# Fitting a minibinder to a Corynebacterium substrate-binding protein

The surface this binder covers is a stretch of loops beside a helix, where exposed backbone and hydrophobic side chains lie among charged ones. It belongs to a transporter substrate-binding domain-containing protein from Corynebacterium.

Target sequence: MKLSPKRAVVAGSLSLATALGGCSALPKDADGSYERARGNTLVVGVSPHEPWTEVDPSTGEVTGSEARLVEGFADSIGAGVDWRVGPETELAQWMEDGDIDVAIGGLEADSPWTDQLALTRPYEKVEDDAGKTHKMVMGVGLGENKMLVELERYLSEEEH

The binder has 64 residues and three helices, and its second helix makes most of the starting contacts.

Starting binder: DLEEEFEELLEKNSDKFLDSDGELNDAGIELYGLYRMIVQAAKFKDDKKYKKYKRMFKKFLEKQ

The predicted pose of the binder on its target:
Amino acid sequence: MKLSPKRAVVAGSLSLATALGGCSALPKDADGSYERARGNTLVVGVSPHEPWTEVDPSTGEVTGSEARLVEGFADSIGAGVDWRVGPETELAQWMEDGDIDVAIGGLEADSPWTDQLALTRPYEKVEDDAGKTHKMVMGVGLGENKMLVELERYLSEEEH
Amino acid sequence: DLEEEFEELLEKNSDKFLDSDGELNDAGIELYGLYRMIVQAAKFKDDKKYKKYKRMFKKFLEKQ
């Protein structure tokens, strides 16, 4: 756990919810994807990329390890998941346009979408058959800092 | 290196960026977001974005 705003805030197992009650003290910018999704719907852009994500072409069902993770995250904030399936280029565009809240699909820490996505810290490292390490991440909107922090907290807890 | 610097900054300024439970407060969340953008820019050797986000980070820090 090299990065820890308080040694364990992101990588640590914390069960405490944000308890700030002062609405006037909150930022008033468009940084509201977390609050809009909580208790409602998390819109997740997904690109097919086995084994991380898979989309059944006949039913539209989304499966895979990342699908399960983001469904767990959505459930943890009382949200349902609304999937939007497309290639990575569409995910980046949808995020820039504000059409999705989270982007998944085997994205790696060296993903080129830095103009459209804020990438999480790696939530998992996997080694392929050639011995190469892949650092897996997810994307949120640029400036969607609450979503970033809360998603990272969830992912950190699930890795252990 | 960036991670160590950020962690030290949070420790030295915990009254500004952490709540009583040790979680990032609203200001801490914003500062973290800017920090992540700096890290991302550094990883891709994007000097323009790195300077942009470092400036935004310093400006935000000064307002707290």

All structures and binding outcomes here are computational estimates, not measurements. Each variant changes binder residues in the parent, the best design so far, and is compared with it.

## 1. What happens with asparagine in place of Gln40 and glutamate in place of Lys43?

Prediction: The variant is expected to bind more tightly. Gln40's hydrogen bonds to the target backbone give way to Asn40 resting against target Leu119. Glu43 keeps the contact with target Ala109 and adds a salt bridge to target Lys135. The charge reversal plausibly helps, though the changes arrive together and the binder shifts. Both carry forward.

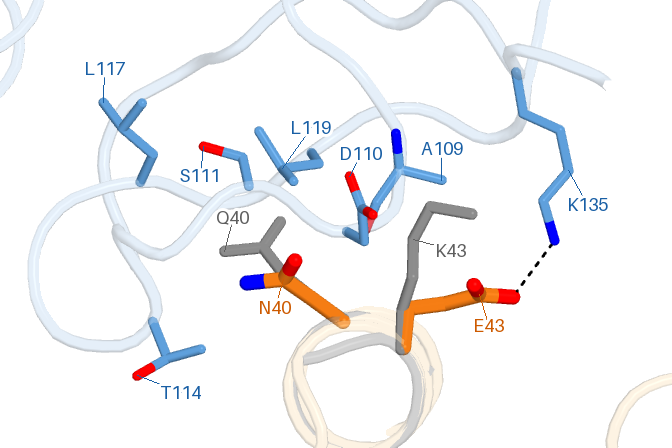
Asn40 and Glu43 near target Leu119 and Lys135, with old side chains gray, new ones orange and target residues blue. In every panel, a dashed line is a polar contact in that particular model; only those that persist from model to model count as bonds in the text.

## 2. What does tryptophan in place of Lys59 do?

Prediction: This design is predicted to bind far more weakly. Lys59, on the third helix, has no lasting target contact, and tryptophan only grazes target Ala25. The binder moves and its Tyr53 loses a hydrogen bond to the target backbone, but that hardly explains so large a drop.

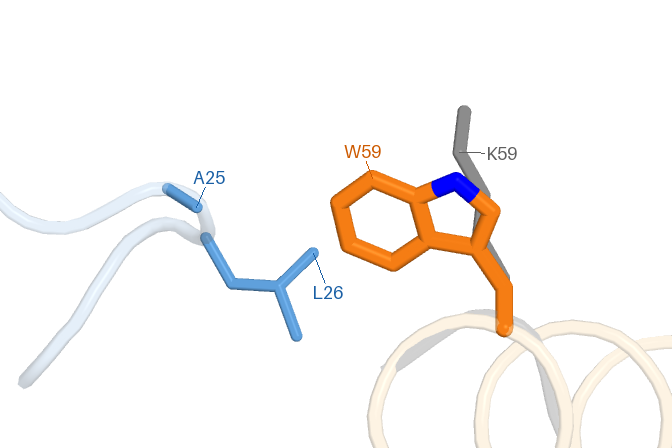
Tryptophan in place of Lys59, near target Ala25 and Leu26.

## 3. How about leucine in place of Met56 and glutamate in place of Phe60?

Prediction: Computed binding is about the same, so the parent stays. Position 56 trades target Leu26 for Ala25, and Glu60 forms a salt bridge with target Lys28 where phenylalanine only brushed Leu26. Hydrogen bonds lost elsewhere may offset that gain.

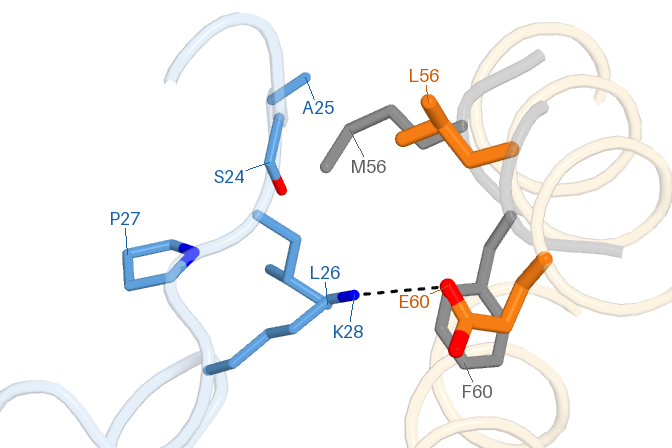
Leu56 and Glu60 beside target Ala25, Leu26 and Lys28.

## 4. What comes of lysine in place of Phe44?

Prediction: The variant is predicted to bind more weakly. The parent's ring lies against the target loop at Asp110, Ser111, Pro112 and Thr114, whereas lysine keeps only Thr114. It finds no salt bridge with Asp110, so its charge may go uncompensated.

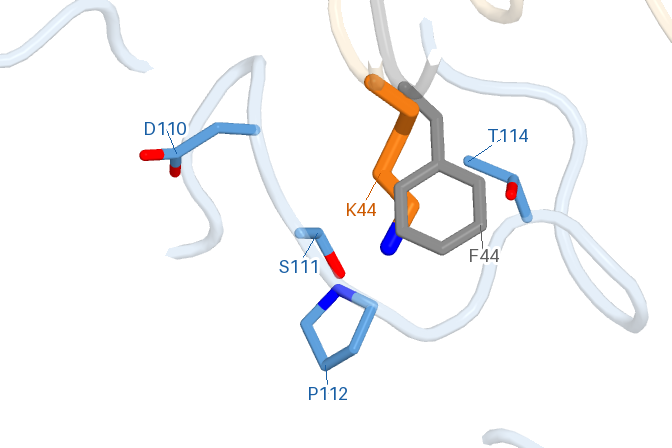
Lysine in place of Phe44, by target Asp110, Ser111, Pro112 and Thr114.

## 5. What about glycine in place of Tyr32 and alanine in place of both Lys54 and Arg55?

Prediction: Together they yield a design expected to bind much more weakly. Tyr32 covers Leu148 and Val149 on the target helix and hydrogen-bonds to its Glu152. Glycine does neither, and tends to destabilize helices. The other two positions have no stable target contacts, making the tyrosine's loss the likeliest cause, though it is not isolated.

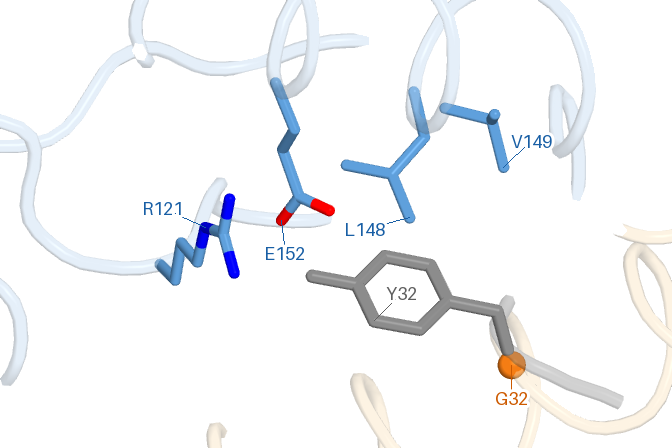
Glycine in place of Tyr32, opposite target Leu148, Val149 and Glu152.

## 6. What follows from aspartate in place of Glu5 and methionine in place of Phe57?

Prediction: Modelled binding hardly moves, and neither change is kept. These positions make no consistent contact with the target before or after, which may explain their tolerance.

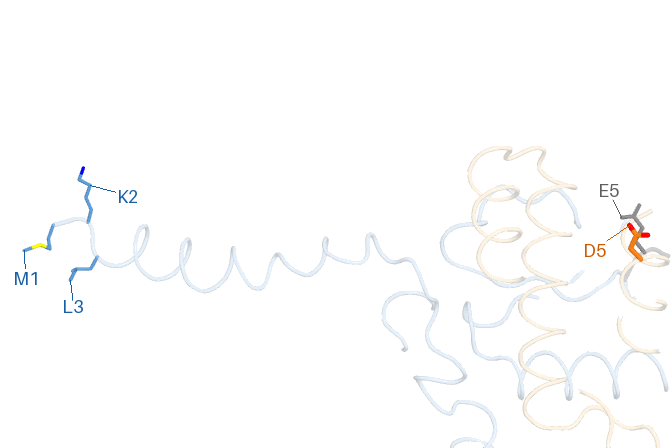
Aspartate in place of Glu5, with target Met1, Lys2 and Leu3.

## 7. How does serine in place of Phe60 fare?

Prediction: It is predicted to bind about as tightly as the parent, which stays. The ring only skims target Leu26 and serine has no regular partner, so the ring seems to contribute little here.

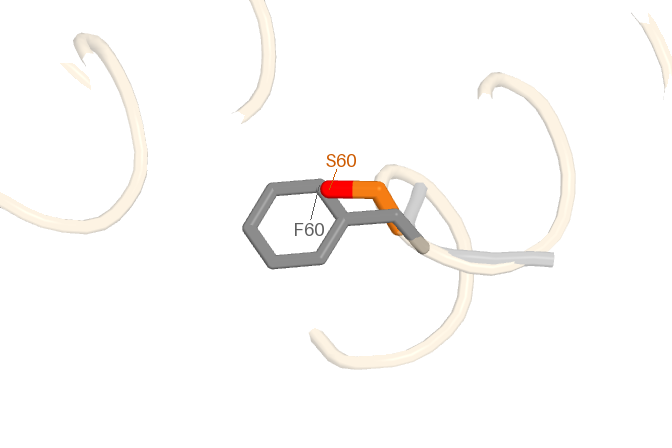
Serine in place of Phe60, with no target residue close enough to draw.

## 8. What happens with valine in place of Glu43 and serine in place of Phe60?

Prediction: This pair is predicted to bind far more weakly. Valine touches target Asp110 but cannot reproduce glutamate's salt bridge to target Lys135. Since Ser60 alone makes little difference, the result points to position 43, probably through the lost charge pair.

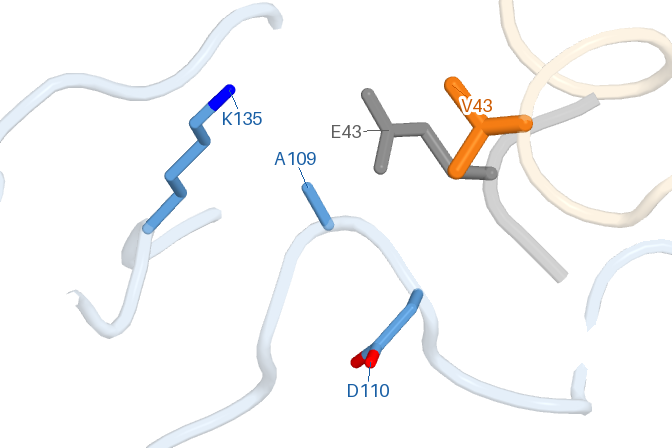
Valine in place of Glu43, near target Ala109, Asp110 and Lys135.

## 9. What about glutamate in place of Ser20, alanine in place of Phe44 and lysine in place of Arg55?

Prediction: Expected binding is essentially unchanged, and the parent remains. Positions 20 and 55 hold no target contact, while Ala44 only brushes the loop that phenylalanine covered. The ring appears dispensable, suggesting that variant 4 suffers more from adding lysine than from removing phenylalanine.

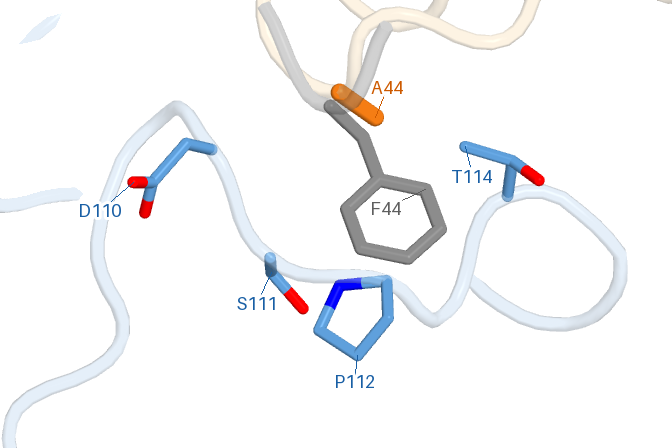
Alanine in place of Phe44, beside target Asp110, Ser111 and Thr114.

## 10. What does leucine in place of Arg36 do?

Prediction: The design is predicted to bind far more weakly, and it cannot be placed reliably on the target. Arg36 hydrogen-bonds to the backbone of target Leu119 and Thr120, lies against target Arg121 and Leu148, and forms a salt bridge with target Glu152. Leucine can supply none of those polar interactions, which likely explains the loss.

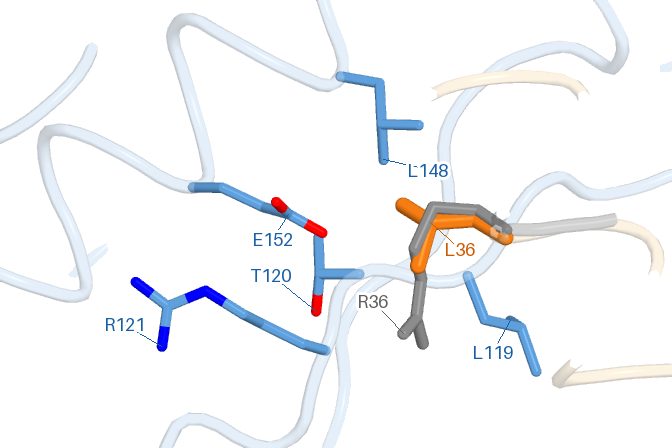
Leucine in place of Arg36, laid onto the parent's pose near target Leu119, Thr120 and Glu152.

## 11. How about glycine in place of Ala41 and asparagine in place of Phe57?

Prediction: The variant is expected to bind much more weakly, with no dependable bound arrangement. In the parent, Ala41 just reaches target Thr114 and Phe57 has no firm target contact, so the interface offers little explanation. The changes may instead unsettle the binder's own helices.

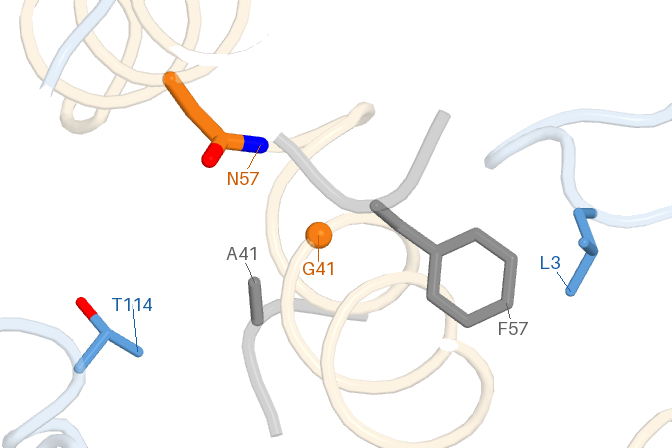
Gly41 and Asn57 laid onto the parent's pose, with target Leu3 and Thr114.

## 12. What comes of tryptophan in place of Leu34 and proline in place of Glu43?

Prediction: With both, the design is predicted to bind far more weakly. Position 34 still meets target Leu26, but Pro43 loses target Ala109 and Lys135. Proline may also distort the second helix, although a cost from the bulky tryptophan cannot be excluded.

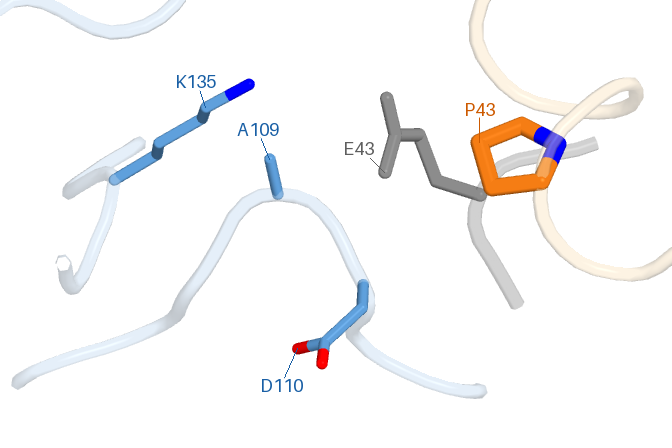
Proline in place of Glu43, near target Ala109 and Lys135.

## 13. What follows from tryptophan in place of Asp1 and tyrosine in place of Met56?

Prediction: Much weaker binding is expected. Position 1 has no settled target partner either way, and Tyr56 adds target Ala25 to methionine's contact with Leu26. The binder shifts, however, and its Asp46 and Tyr53 lose hydrogen bonds to target Thr114, perhaps because the larger ring displaces it.

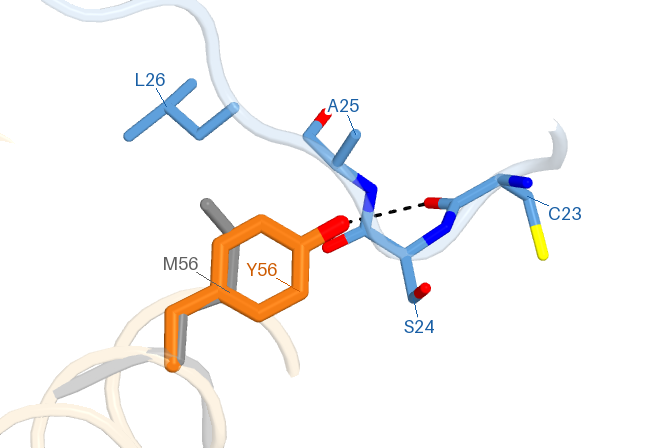
Tyrosine in place of Met56, beside target Ala25 and Leu26.

## 14. What about phenylalanine in place of both Arg36 and Glu43, with asparagine in place of Asp46?

Prediction: This combination is predicted to bind far more weakly, and its placement is uncertain. Phenylalanines cannot form the parent's salt bridges to target Glu152 and Lys135, and the third change alters a hydrogen-bond partner of target Thr114. Variant 10 suggests that losing Arg36 could be enough.

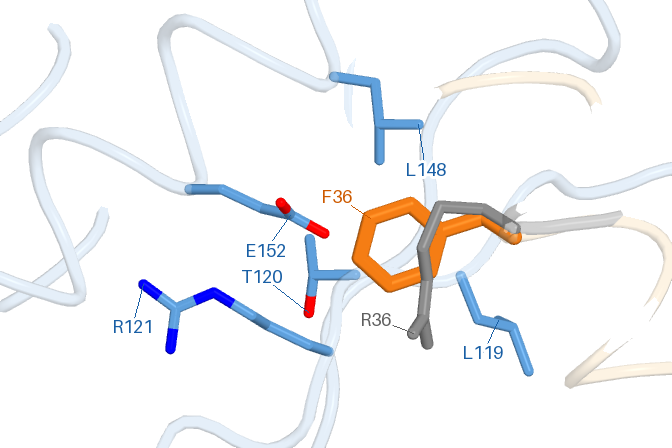
Phenylalanine in place of Arg36, laid onto the parent's pose near target Leu119, Thr120 and Glu152.

## 15. How do aspartate in place of Glu43 and leucine in place of Phe44 fare?

Prediction: The variant is modelled as binding more weakly. Leu44 retains target Asp110 and Thr114, but Asp43 loses the salt bridge to target Lys135 despite keeping the charge. Aspartate is one carbon shorter, so reach may matter, though the changes are not tested separately.

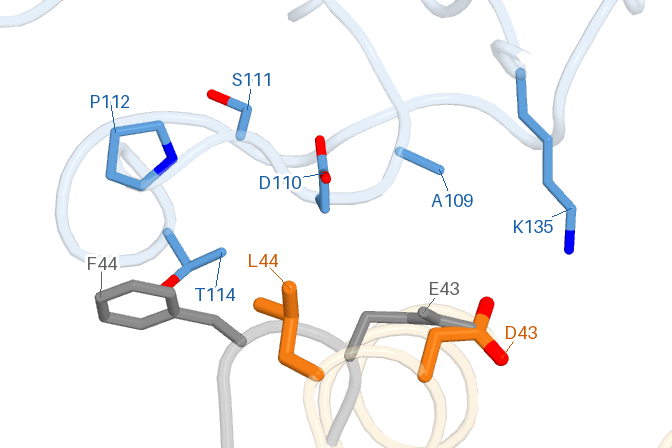
Asp43 and Leu44 near target Asp110, Thr114 and Lys135.

## 16. What does leucine in place of Met37 do?

Prediction: This design is predicted to bind more tightly and becomes the parent. Methionine rests against target Leu142, while leucine meets target Leu26 and Ala118 as the binder shifts. A branched, less flexible side chain may fit this hydrophobic patch better.

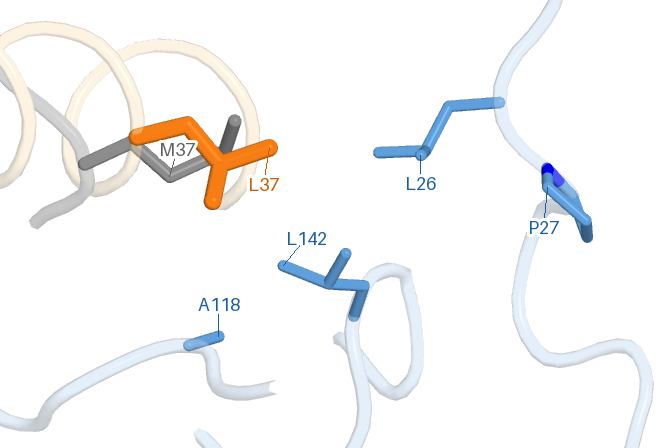
Leucine in place of Met37, among target Leu26, Ala118 and Leu142.

## 17. What happens with methionine in place of Leu10 and tryptophan in place of Asn40?

Prediction: The pair is expected to bind far more weakly, with no trustworthy docking position. Leu10 has no persistent target contact, whereas Asn40 sits against target Leu119. Tryptophan is probably too large there, though Met10 could contribute.

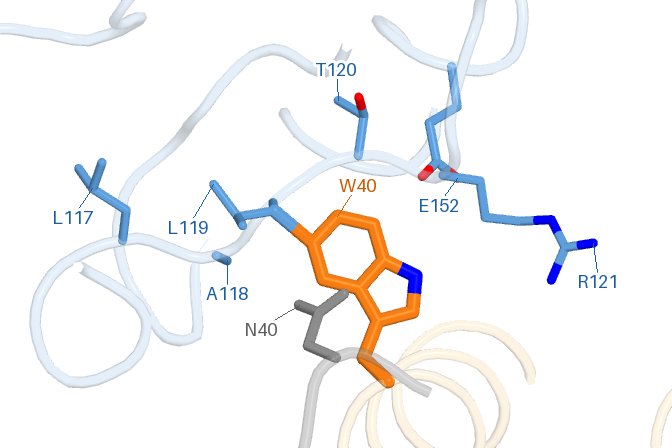
Tryptophan in place of Asn40, by target Leu117, Ala118 and Leu119.

## 18. How about leucine in place of Lys58?

Prediction: Computed binding stays roughly level, so the change is dropped. Neither side chain engages the target from this spot on the third helix.

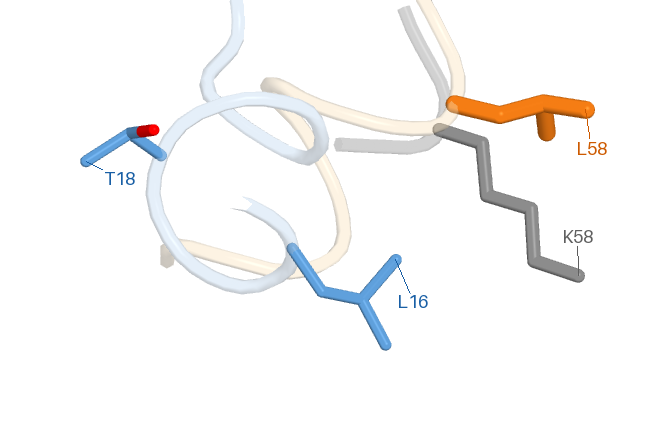
Leucine in place of Lys58, with target Leu16 and Thr18.

## 19. What comes of aspartate in place of Glu30 and alanine in place of both Phe44 and Lys49?

Prediction: The variant is predicted to bind more tightly, and all three changes are kept. Position 30 exchanges a salt bridge with target Lys28 for a hydrogen bond to target Asn145, despite approaching the like-charged target Asp29. Both alanines touch the target lightly. Lys49's salt bridge to target Asp115 disappears, but binder Lys52 takes it over, and binder Leu37 gains target Leu142. Smaller side chains may let the binder settle differently, though no single change can take the credit.

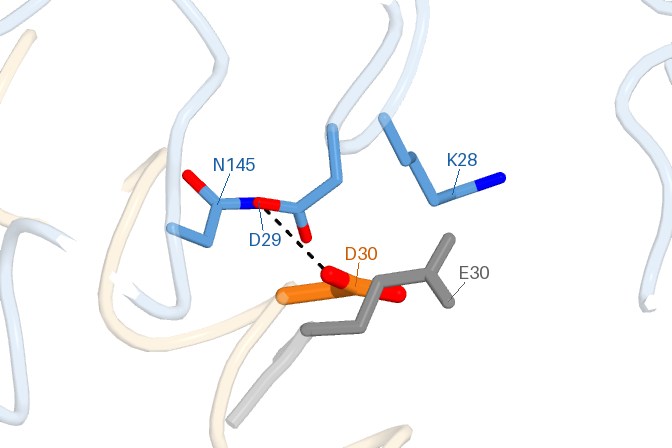
Aspartate in place of Glu30, near target Lys28, Asp29 and Asn145.

## What this target wants from a binder

The best design is variant 19, predicted to bind far more tightly than the start, with a confidently modelled interface. It carries Asp30, Leu37, Asn40, Glu43, Ala44 and Ala49.

Final binder: DLEEEFEELLEKNSDKFLDSDGELNDAGIDLYGLYRLIVNAAEAKDDKAYKKYKRMFKKFLEKQ

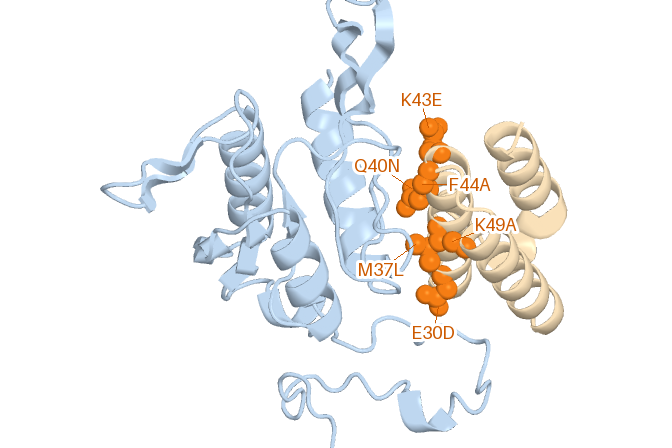
The final complex, with the target pale blue, the binder pale orange and side chains that differ from the start as orange spheres.

The predictions favor an interface carried by the binder's second helix. Arginine at 36 ties into the target's backbone and Glu152, and glutamate at 43 has the charge and length to reach target Lys135. Leucine suits 37, while grouped changes suggest tyrosine at 32 and a compact residue at 40. Alanine is enough at 44.

They disfavor hydrophobic replacements for Arg36, valine at 43, lysine at 44 and tryptophan at 59. Variants with glycine or proline in the second helix, aspartate at 43, or large rings at 40 or 56 also fare poorly, although each carries other changes too.